The surface that this nanobody covered on its target, a TIGR00725 family protein, was made up of a short helical stretch, the loop running out of it, and neighbouring loops and helices. It mixed charged and polar side chains with exposed backbone and a few hydrophobic groups. All structures here were computed, and every binding effect is a prediction rather than a measurement.

Target sequence: MKIGVYGSAARELTEAVRAKARQIGKAVAENNAILITGGCSGLPHEAAVACSQAGGKCIAFSPAVDIEGHQKIGFPSEGFSEFIFVPKDFHYSNNDLVCKKYRNVMSVAYIDAAIIISGRIGTMSEFTMAYDMGKTIGVLTGTGGITERAIKVLIEDAGKKTGAQVIFESNAKKLVDTVCKKSQCDINKKNESKRKI

Starting nanobody sequence: DVQLVESGGGLVQPGGSLRLSCAASGFALSEFNMGWFRQAPGKEREFIGSIEAFSGKPFYAVSEKGRFTISRDNSKNTLYLQMNSLRPEDTAVYYCAAMVRSLDGTIMYWGQGTLVTVSS

Here is the predicted structure of the unmutated complex.
């Protein structure tokens, strides 16, 4: 099972929110799931380091084309056992903003479920892609940013039928456990449908 | 204010060694990934390597192989570049950088640079 962790990369995060990100990372490891991030610093990286320290596997989807490029732009490498890069022959590989969006699409397509911790405009982009792809999404409430109001307002005003399940929970371990359980049910249903052919 | 001051540059013979220092102020070295870069006359600035904020684990550019060592001393708030087996093509201005993440990307804070000349 692959769990994407998306949230704020900004340096202006409180220790309380950072601690919750680490609790998410530990819970992903405890569920024997693979933790996926966009390779950025901040809350996703706090979760990745904690997951790795608890014996879990972490994979980064970098907007760079290789590990040297990843390091050159200051993206962290600690905690990750694998990196997935933008292809060097991608038409926009020299456009950082496009590469970040390319990475977001590939990351969200790869995961079985997502966890949202705080976050702003970039995290909302990942949320909306996951929602539109029908992924299970956990929102860790009380972590600021889009978790406070924006996600709920978006769903109320502009939600649609995609099969996505959006779970709001303030407890990090409970959120991950619930997301893993619901995501596993969706995987099992898909496998049963394929076998009926 | 983030401020970086490089020192330790100078004239050295081929095969010699130098240790560059980067004294940081306005932040702790463990807050940000740090990097070393160089720029030879008439060339683009070249990435040498970096050091991870959390672990202090170094990373080296593929073109650099085994001659350079990046380290830090958090108690002195100082980043180091140990350069061994120096060659004339290592002649450049050497810069340290703080790689500060913002909402829209990485902001690079640069030192003034220190000149290394490798010549007989």
């Amino acid at each position: 099972m692959k769990i994407g962790v998306y949230g704020s990369a900004a340096r202006e995060l409180t220790e309380a929110v950072r601690a919750k990100a680490r609790q998410i990372g530990k819970a992903v490891a405890e569920n024997n799931a693979i933790l996926i991030t966009g390779g950025c610093s901040g809350l996703p990286h706090e979760a990745a380091v904690a997951c790795s320290q608890a014996g879990g596997k972490c994979i980064a989807f970098s907007p760079a084309v290789d590990i040297e490029g990843h390091q050159k732009i200051g993206f962290p490498s600690e905690g990750f056992s694998e990196f997935i890069f933008v292809p060097k022959d991608f038409h926009y590989s020299n456009n950082d903003l496009v590469c970040k969006k390319y990475r977001n699409v590939m990351s969200v397509a790869y995961i079985d479920a997502a966890i949202i911790i705080s976050g702003r405009i970039g995290t909302m982009s990942e949320f909306t892609m996951a929602y539109d792809m029908g992924k299970t999404i956990g929102v860790l409430t009380g972590t600021g940013g889009i978790t406070e109001r924006a996600i709920k307002v978006l769903i109320e005003d502009a939600g649609k039928k995609t099969g996505a399940q959006v779970i709001f929970e303030s407890n990090a371990k409970k959120l991950v456990d619930t997301v893993c359980k619901k995501s596993q049910c969706d995987i099992n249903k898909k496998n049963e449908s394929k076998r009926k052919i | 204010d983030v401020q970086l001051v490089e020192s330790g540059g100078g004239l050295v013979q081929p095969g010699g060694s130098l240790r560059l220092s980067c004294a940081a102020s306005g932040f702790a070295l463990s807050e940000f990934n740090m990097g070393w870069f160089r720029q030879a006359p008439g060339k683009e600035r070249e990435f040498i390597g970096s050091i991870e904020a959390f672990s202090g684990k170094p990373f080296y550019a593929v073109s650099e192989k085994g001659r350079f060592t990046i380290s830090r001393d958090n108690s002195k708030n100082t980043l180091y570049l140990q350069m061994n087996s120096l060659r004339p093509e290592d002649t450049a201005v050497y810069y340290c950088a703080a790689m500060v993440r913002s909402l829209d990307g990485t902001i690079m804070y640069w030192g003034q640079g220190t000149l290394v000349t490798v010549s007989s």

Numbering is sequential along each chain and follows no antibody scheme. In the starting model, the binder's CDR2 and nearby framework lay against target residues Ile67 to Glu78. CDR1 reached the target's Arg11 and Gly74, while CDR3 extended toward its Ala10, Ser41 and Arg120. Each variant was made from the baseline, meaning the best design so far, and all replacements were in the binder.

## Variant 1: positions 32, 52 and 54

Phe32Tyr, Glu52Met and Phe54Leu were evaluated together, and the predicted effect on binding was strongly unfavorable. Binder Phe32 had rested against target Arg11, and Phe54 against target His45. Binder Glu52 had hydrogen-bonded to the target's Gln71 and the backbone of its Ser77. Methionine cannot reproduce those bonds, which may have mattered, but the variant could not be placed reliably on the target and no single replacement could be blamed.

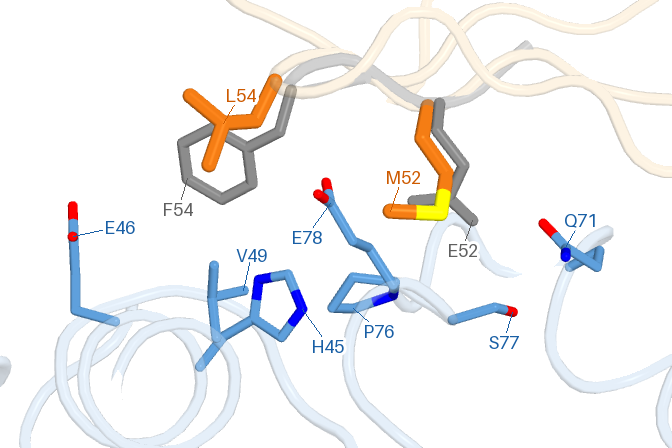
Glu52Met and Phe54Leu are shown with old side chains in gray and new ones in orange, beside target His45, Gln71, Pro76 and Ser77 in blue. Dashes in these pictures mark polar contacts in a single prediction; the text goes by what most predictions agree on, which may be fewer bonds.

## Variant 2: positions 52, 59 and 101

Benchmarked against the baseline, the variant with Glu52His, Phe59Gln and Arg101Phe ranked far lower for predicted binding. Binder Phe59 had covered Ile67, Glu68 and Gln71 on the target helix. Binder Arg101 had lain against target Ser41 and Phe75, close to the like charge of target Lys100. Any relief from removing that charge was apparently outweighed, though without a dependable model of the complex the cause stayed open.

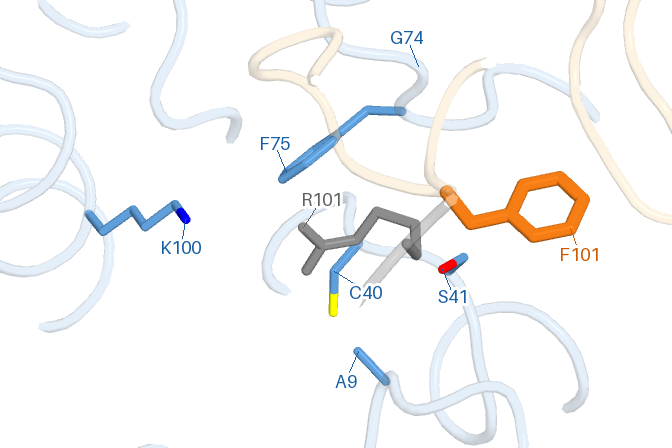
Arg101Phe is shown near target Ser41, Phe75 and Lys100, with the variant laid onto the earlier design's pose.

## Variant 3: positions 54, 55 and 105

Relative to the baseline, Phe54Gly, Ser55Glu and Gly105Tyr greatly weakened the predicted association. Glycine removed the ring that had met target His45. Binder Ser55 had touched target Glu78 and bonded to it through its own backbone, so a glutamate there could have brought negative charges together. Binder Gly105 had made no consistent contact. No trustworthy arrangement emerged to confirm any of these effects.

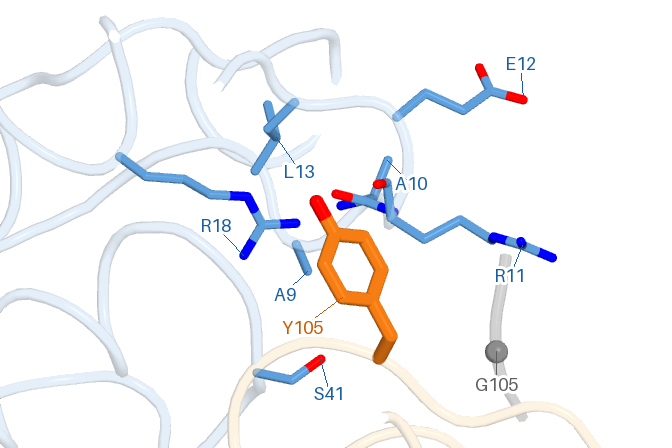
Gly105Tyr is shown near target Ala9, Ala10, Arg11 and Glu12, with the variant superposed on the earlier pose.

## Variant 4: positions 32, 52 and 101

Phe32Arg, Glu52Ser and Arg101Phe were predicted to render the nanobody a much weaker binder. Arginine put a positive charge where a ring had lain on target Arg11, and serine was probably too short to bridge target Gln71 and Ser77 as glutamate had. Both explanations rested on the old contacts, since the new binding position was unresolved.

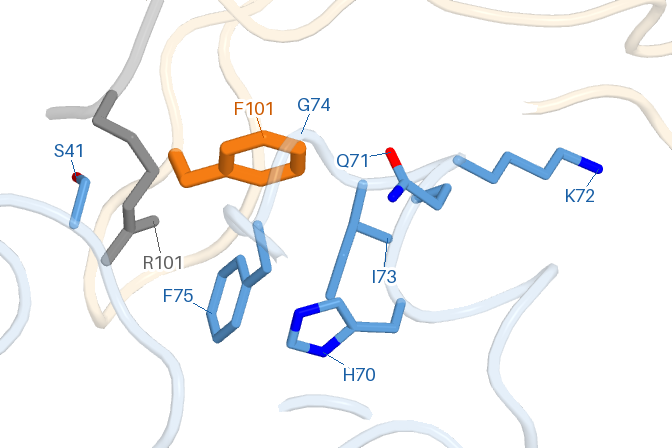
Arg101Phe is shown with target Ser41, Ile73, Gly74 and Phe75, after overlaying the variant on the earlier pose.

## Variant 5: positions 33, 59 and 101

When Asn33Trp, Phe59His and Arg101Gln were assessed for binding, the computed verdict was strongly unfavorable. Binder Asn33 had hydrogen-bonded to the backbone of target Gly74, where tryptophan may have been too bulky, and histidine offered the target helix a smaller, more polar ring. The complex was too uncertain to separate these possibilities, and the starting design remained the baseline.

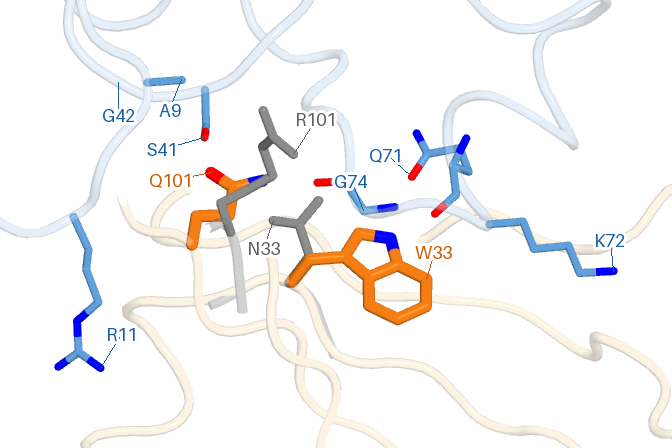
Arg101Gln and Asn33Trp are shown near target Arg11, Ser41 and Gly74, with the variant laid onto the earlier pose.

## Variant 6: positions 55, 101 and 103

Compared with the baseline, the variant with Ser55Thr, Arg101Ala and Leu103Asn ranked far higher for predicted binding. Binder Thr55 still touched target Glu78 but lost the backbone hydrogen bond to it. Ala101 only grazed target Ala9, Ala10 and Ser41. Where Leu103 had packed against target Ala10 and Arg120, Asn103 brushed them lightly, along with the target's Ser8 and Ala9.

These lighter contacts did not in themselves explain the gain. One plausible reading was that removing a long cation near target Lys100 eased repulsion and let CDR3 settle, although that replacement was not tested alone. All three were carried into the new baseline.

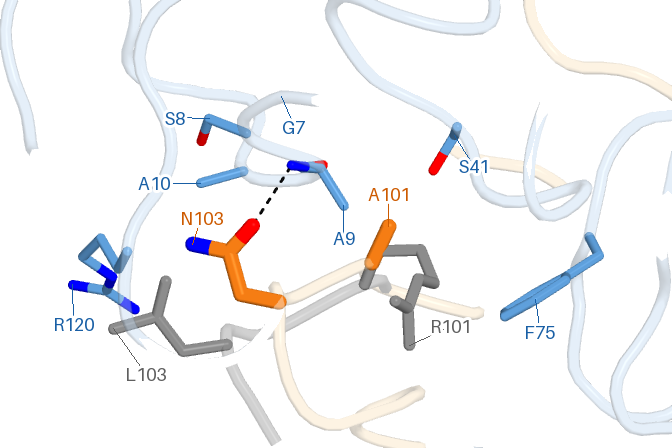
Arg101Ala and Leu103Asn are shown with target Ala9, Ala10, Ser41, Phe75 and Arg120.

## Variant 7: positions 59, 100 and 101

Phe59Met, Val100Thr and Ala101Lys sharply weakened the modelled association relative to the new baseline. Methionine removed the flat ring from the target helix, and lysine restored a long cation at the position that had been near target Lys100. Binder Val100 had only skimmed target Arg11. With no reliable placement of the variant, the loss could not be apportioned.

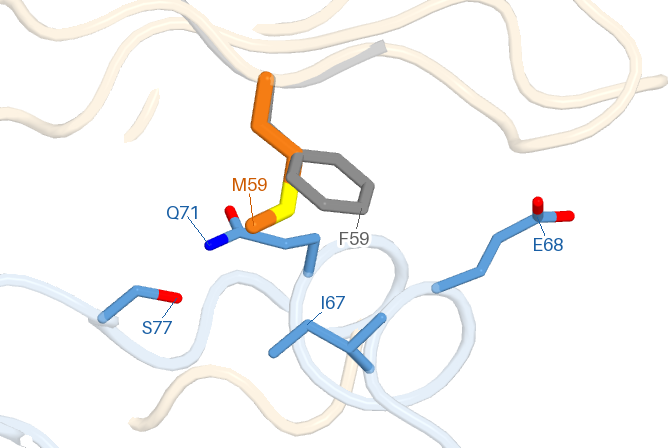
Phe59Met is shown beside target Ile67, Glu68 and Gln71, with the variant superposed on the earlier pose.

## Variant 8: positions 50, 101 and 103

Ser50His, Ala101Phe and Asn103Trp left the binder far less potent in the prediction. Binder Ser50 had hydrogen-bonded to target Gln71, while Ala101 and Asn103 had sat lightly by target Ala9 and Ala10. Each replacement put a ring in place of a smaller side chain, so crowding was a reasonable suspicion, but the geometry was too uncertain to show it.

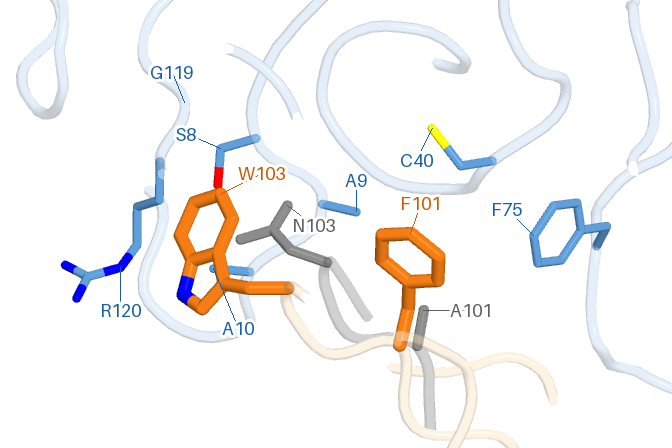
Ala101Phe and Asn103Trp are shown with target Ala9, Ala10, Cys40, Phe75 and Arg120.

## Variant 9: position 59

Phe59Ile was evaluated alone, and its predicted effect on binding was unfavorable. Phenylalanine had spanned target Ile67, Glu68 and Gln71, whereas isoleucine reached only Gln71. The binder also lost the salt bridge from Glu31 to target Arg11, and the hydrogen bonds from Asn33 and Ser50 to target Gly74 and Gln71, respectively.

Binder Phe54 picked up target Val49, and Glu52 bonded to the backbone of target Glu78 while nearing its negative charge. The broad aromatic face at position 59 probably helped seat the binder in a way that a branched aliphatic group could not.

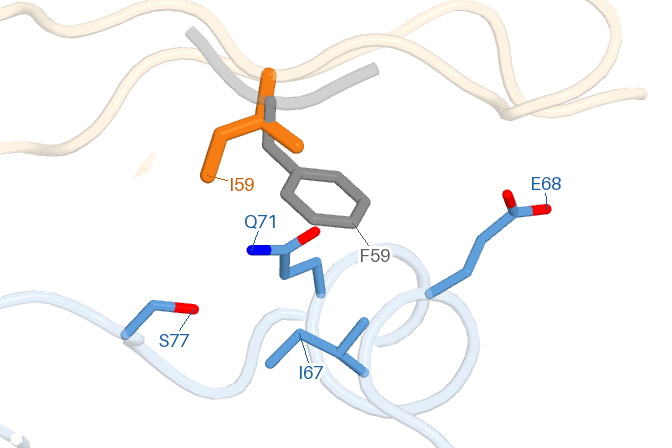
Phe59Ile is shown with target Ile67, Glu68, Gln71 and Ser77.

## Variant 10: positions 32, 50 and 52

Set against the baseline, the variant with Phe32Thr, Ser50Met and Glu52Asp ranked far lower for computed binding. Binder Ser50 and Glu52 had both bonded to target Gln71, but methionine lacks the hydroxyl and aspartate has a shorter reach. Threonine also removed the ring beside target Arg11. Disrupted bonding around Gln71 was plausible, although no convincing complex was obtained.

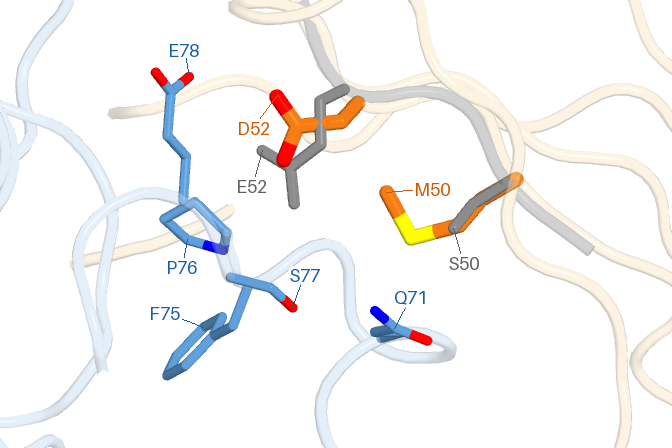
Glu52Asp and Ser50Met are shown beside target Gln71 and the loop from Phe75 to Glu78.

## Variant 11: position 55

Relative to the baseline, Thr55Ser strengthened the predicted association. Threonine had only leaned on target Glu78, while serine, the starting residue here, kept that contact and added a hydrogen bond. Binder Glu52 gained a bond to the Glu78 backbone, Phe54 met target Val49, and the Ala101 backbone bonded to target Ser41. In exchange, binder Asn33 lost its bond to target Gly74, and Phe37 its contact with target Lys72.

Removing the methyl group probably let the hydroxyl turn toward the carboxylate. Ser55 was carried forward with Ala101 and Asn103 as the baseline.

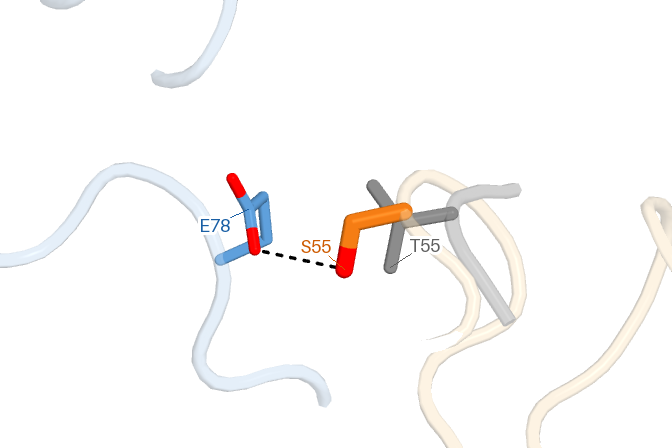
Thr55Ser is shown beside target Glu78.

## Variant 12: position 33

Asn33Lys was predicted to make the binder neither appreciably more nor less potent. Asparagine had rested on target Gly74. Lysine also reached target Gln71 and Phe75, hydrogen-bonding to the former and to the backbone of the latter. Meanwhile, binder Glu52 gave up its bond to Gln71 and its contact with target Pro76, and touched target Glu78. The gains and losses seemed to cancel, and Asn33 was retained.

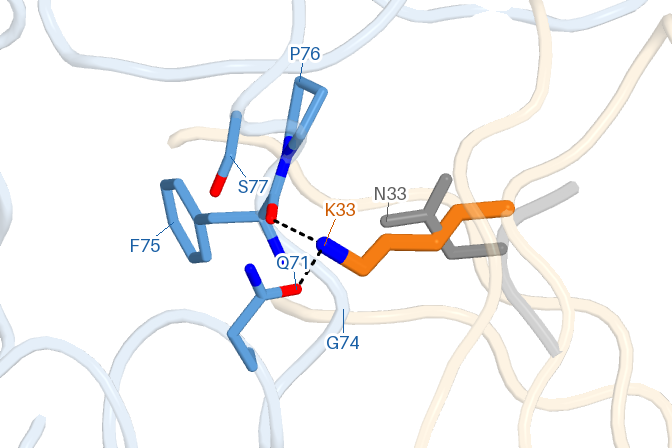
Asn33Lys is shown with target Gln71, Gly74, Phe75 and Pro76.

## Variant 13: positions 99, 102 and 105

Met99Ser, Ser102Tyr and Gly105Trp were assessed together, and the binding prediction was strongly unfavorable. Binder Met99 had lain against target Gly74, Ser102 had grazed target Ala9, Cys40 and Phe75, and Gly105 had just reached target Lys100. None of the new residues held a steady contact. The binder shifted, losing the bond from Ser55 to target Glu78 and the contacts of Ala101 with target Ser41 and Phe75. Added aromatic bulk, lost methionine packing or both could have displaced it.

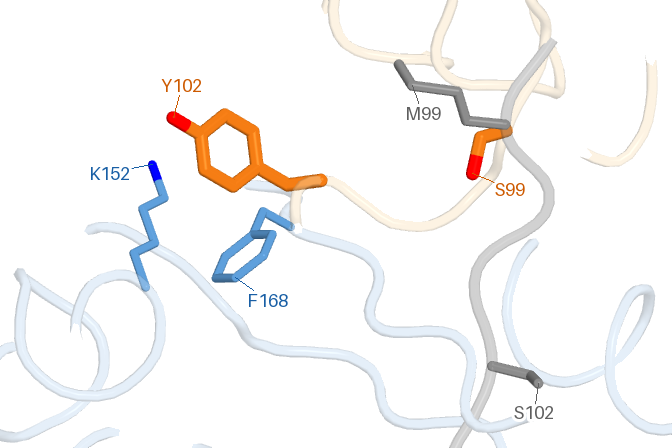
Ser102Tyr and Met99Ser are shown with target Lys152 and Phe168, with the old binder laid onto the variant's pose.

## Variant 14: position 101

Benchmarked against the baseline, Ala101Ser ranked about equally for predicted binding. Serine kept alanine's backbone bond to target Ser41 and its contact with target Phe75, and added bonds to the backbones of Ser41 and target Ile73. Binder Met99 and Ser102 gained packing, but Thr106 lost its bond and contact with Ile73. This looked like an even exchange at a site that accepted either small residue, and Ala101 stayed.

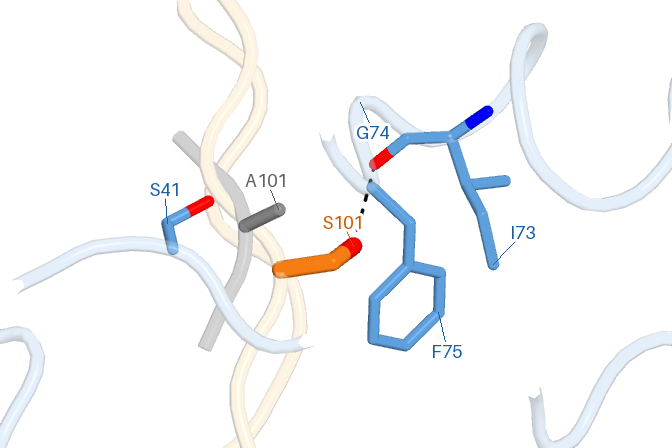
Ala101Ser is shown with target Ser41, Ile73, Gly74 and Phe75.

## Variant 15: position 50

Ser50Arg greatly weakened the computed association relative to the baseline. Arginine lay against target Gln71 without serine's hydrogen bond, bonding instead to target Ser77 and the backbone of target Phe75. Binder Glu52 lost its own bond to Gln71, while Phe47 and Phe59 lost contact with target Glu68 and Ile67, respectively. The long side chain appeared to make its new bonds at the expense of the fit along the helix.

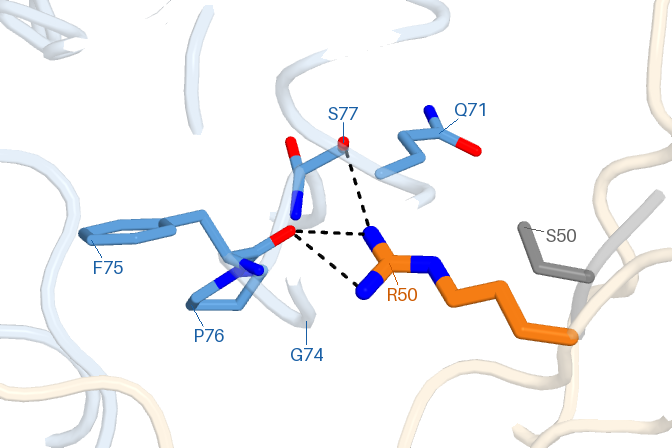
Ser50Arg is shown with target Gln71, Phe75, Pro76 and Ser77.

## Variant 16: position 52

Glu52Gln rendered the binder far less potent in the prediction. Glutamine kept the hydrogen bonds to target Gln71 and to the backbones of target Ser77 and Glu78, losing only the contact with target Pro76. The contacts therefore did not explain so large a drop. A charged carboxylate may have been a stronger acceptor for this loop than a neutral amide, an inference consistent with the other variants at this position if glutamate's length also mattered.

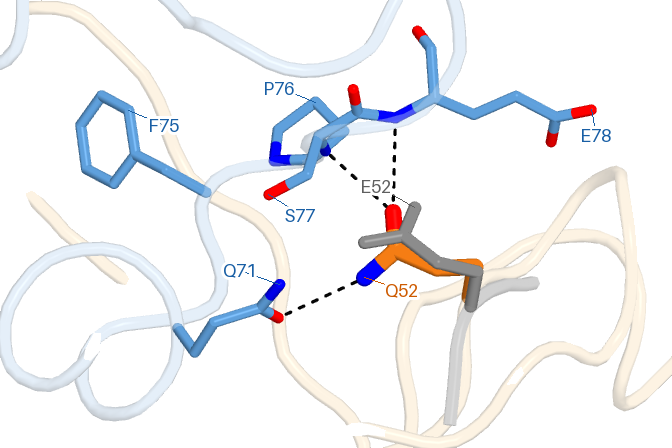
Glu52Gln is shown with target Gln71, Pro76, Ser77 and Glu78.

## The best design and what the target favored

Variant 11 was the best overall and ranked far above the start for predicted binding, with a modelled interface of moderate confidence. Because position 55 had returned to serine, it differed from the start only by Arg101Ala and Leu103Asn, whose separate contributions remained unknown.

Final nanobody sequence: DVQLVESGGGLVQPGGSLRLSCAASGFALSEFNMGWFRQAPGKEREFIGSIEAFSGKPFYAVSEKGRFTISRDNSKNTLYLQMNSLRPEDTAVYYCAAMVASNDGTIMYWGQGTLVTVSS

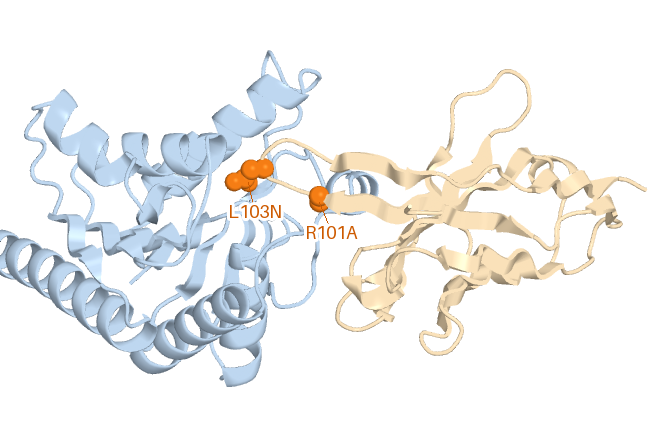
The whole final complex is shown with the target in pale blue, the binder in pale orange, and the side chains changed by Arg101Ala and Leu103Asn as orange spheres.

The predictions favored a binder that covered the target helix with aromatic rings and met Gln71 and the following loop with well-placed polar groups. Binder Phe47 and Phe59 supplied the rings. Single replacements supported phenylalanine at 59, a small serine at 50, glutamate at 52, and serine over threonine at 55, beside target Glu78. In CDR1, Glu31 and Phe32 held target Arg11, while position 33 accepted asparagine or lysine.

In CDR3, the predictions favored alanine or serine at 101 together with asparagine at 103, and the final model paired binder Asp104 with target Arg120. They argued against bulk at 50, loss of the ring at 59 and even a conservative change at 52. Less directly, because the evidence came from combined replacements, they also disfavored long cations at 101 and large aromatics added to CDR3. New hydrogen bonds brought no predicted benefit in the variants where they displaced those to target Gln71 or Ile73.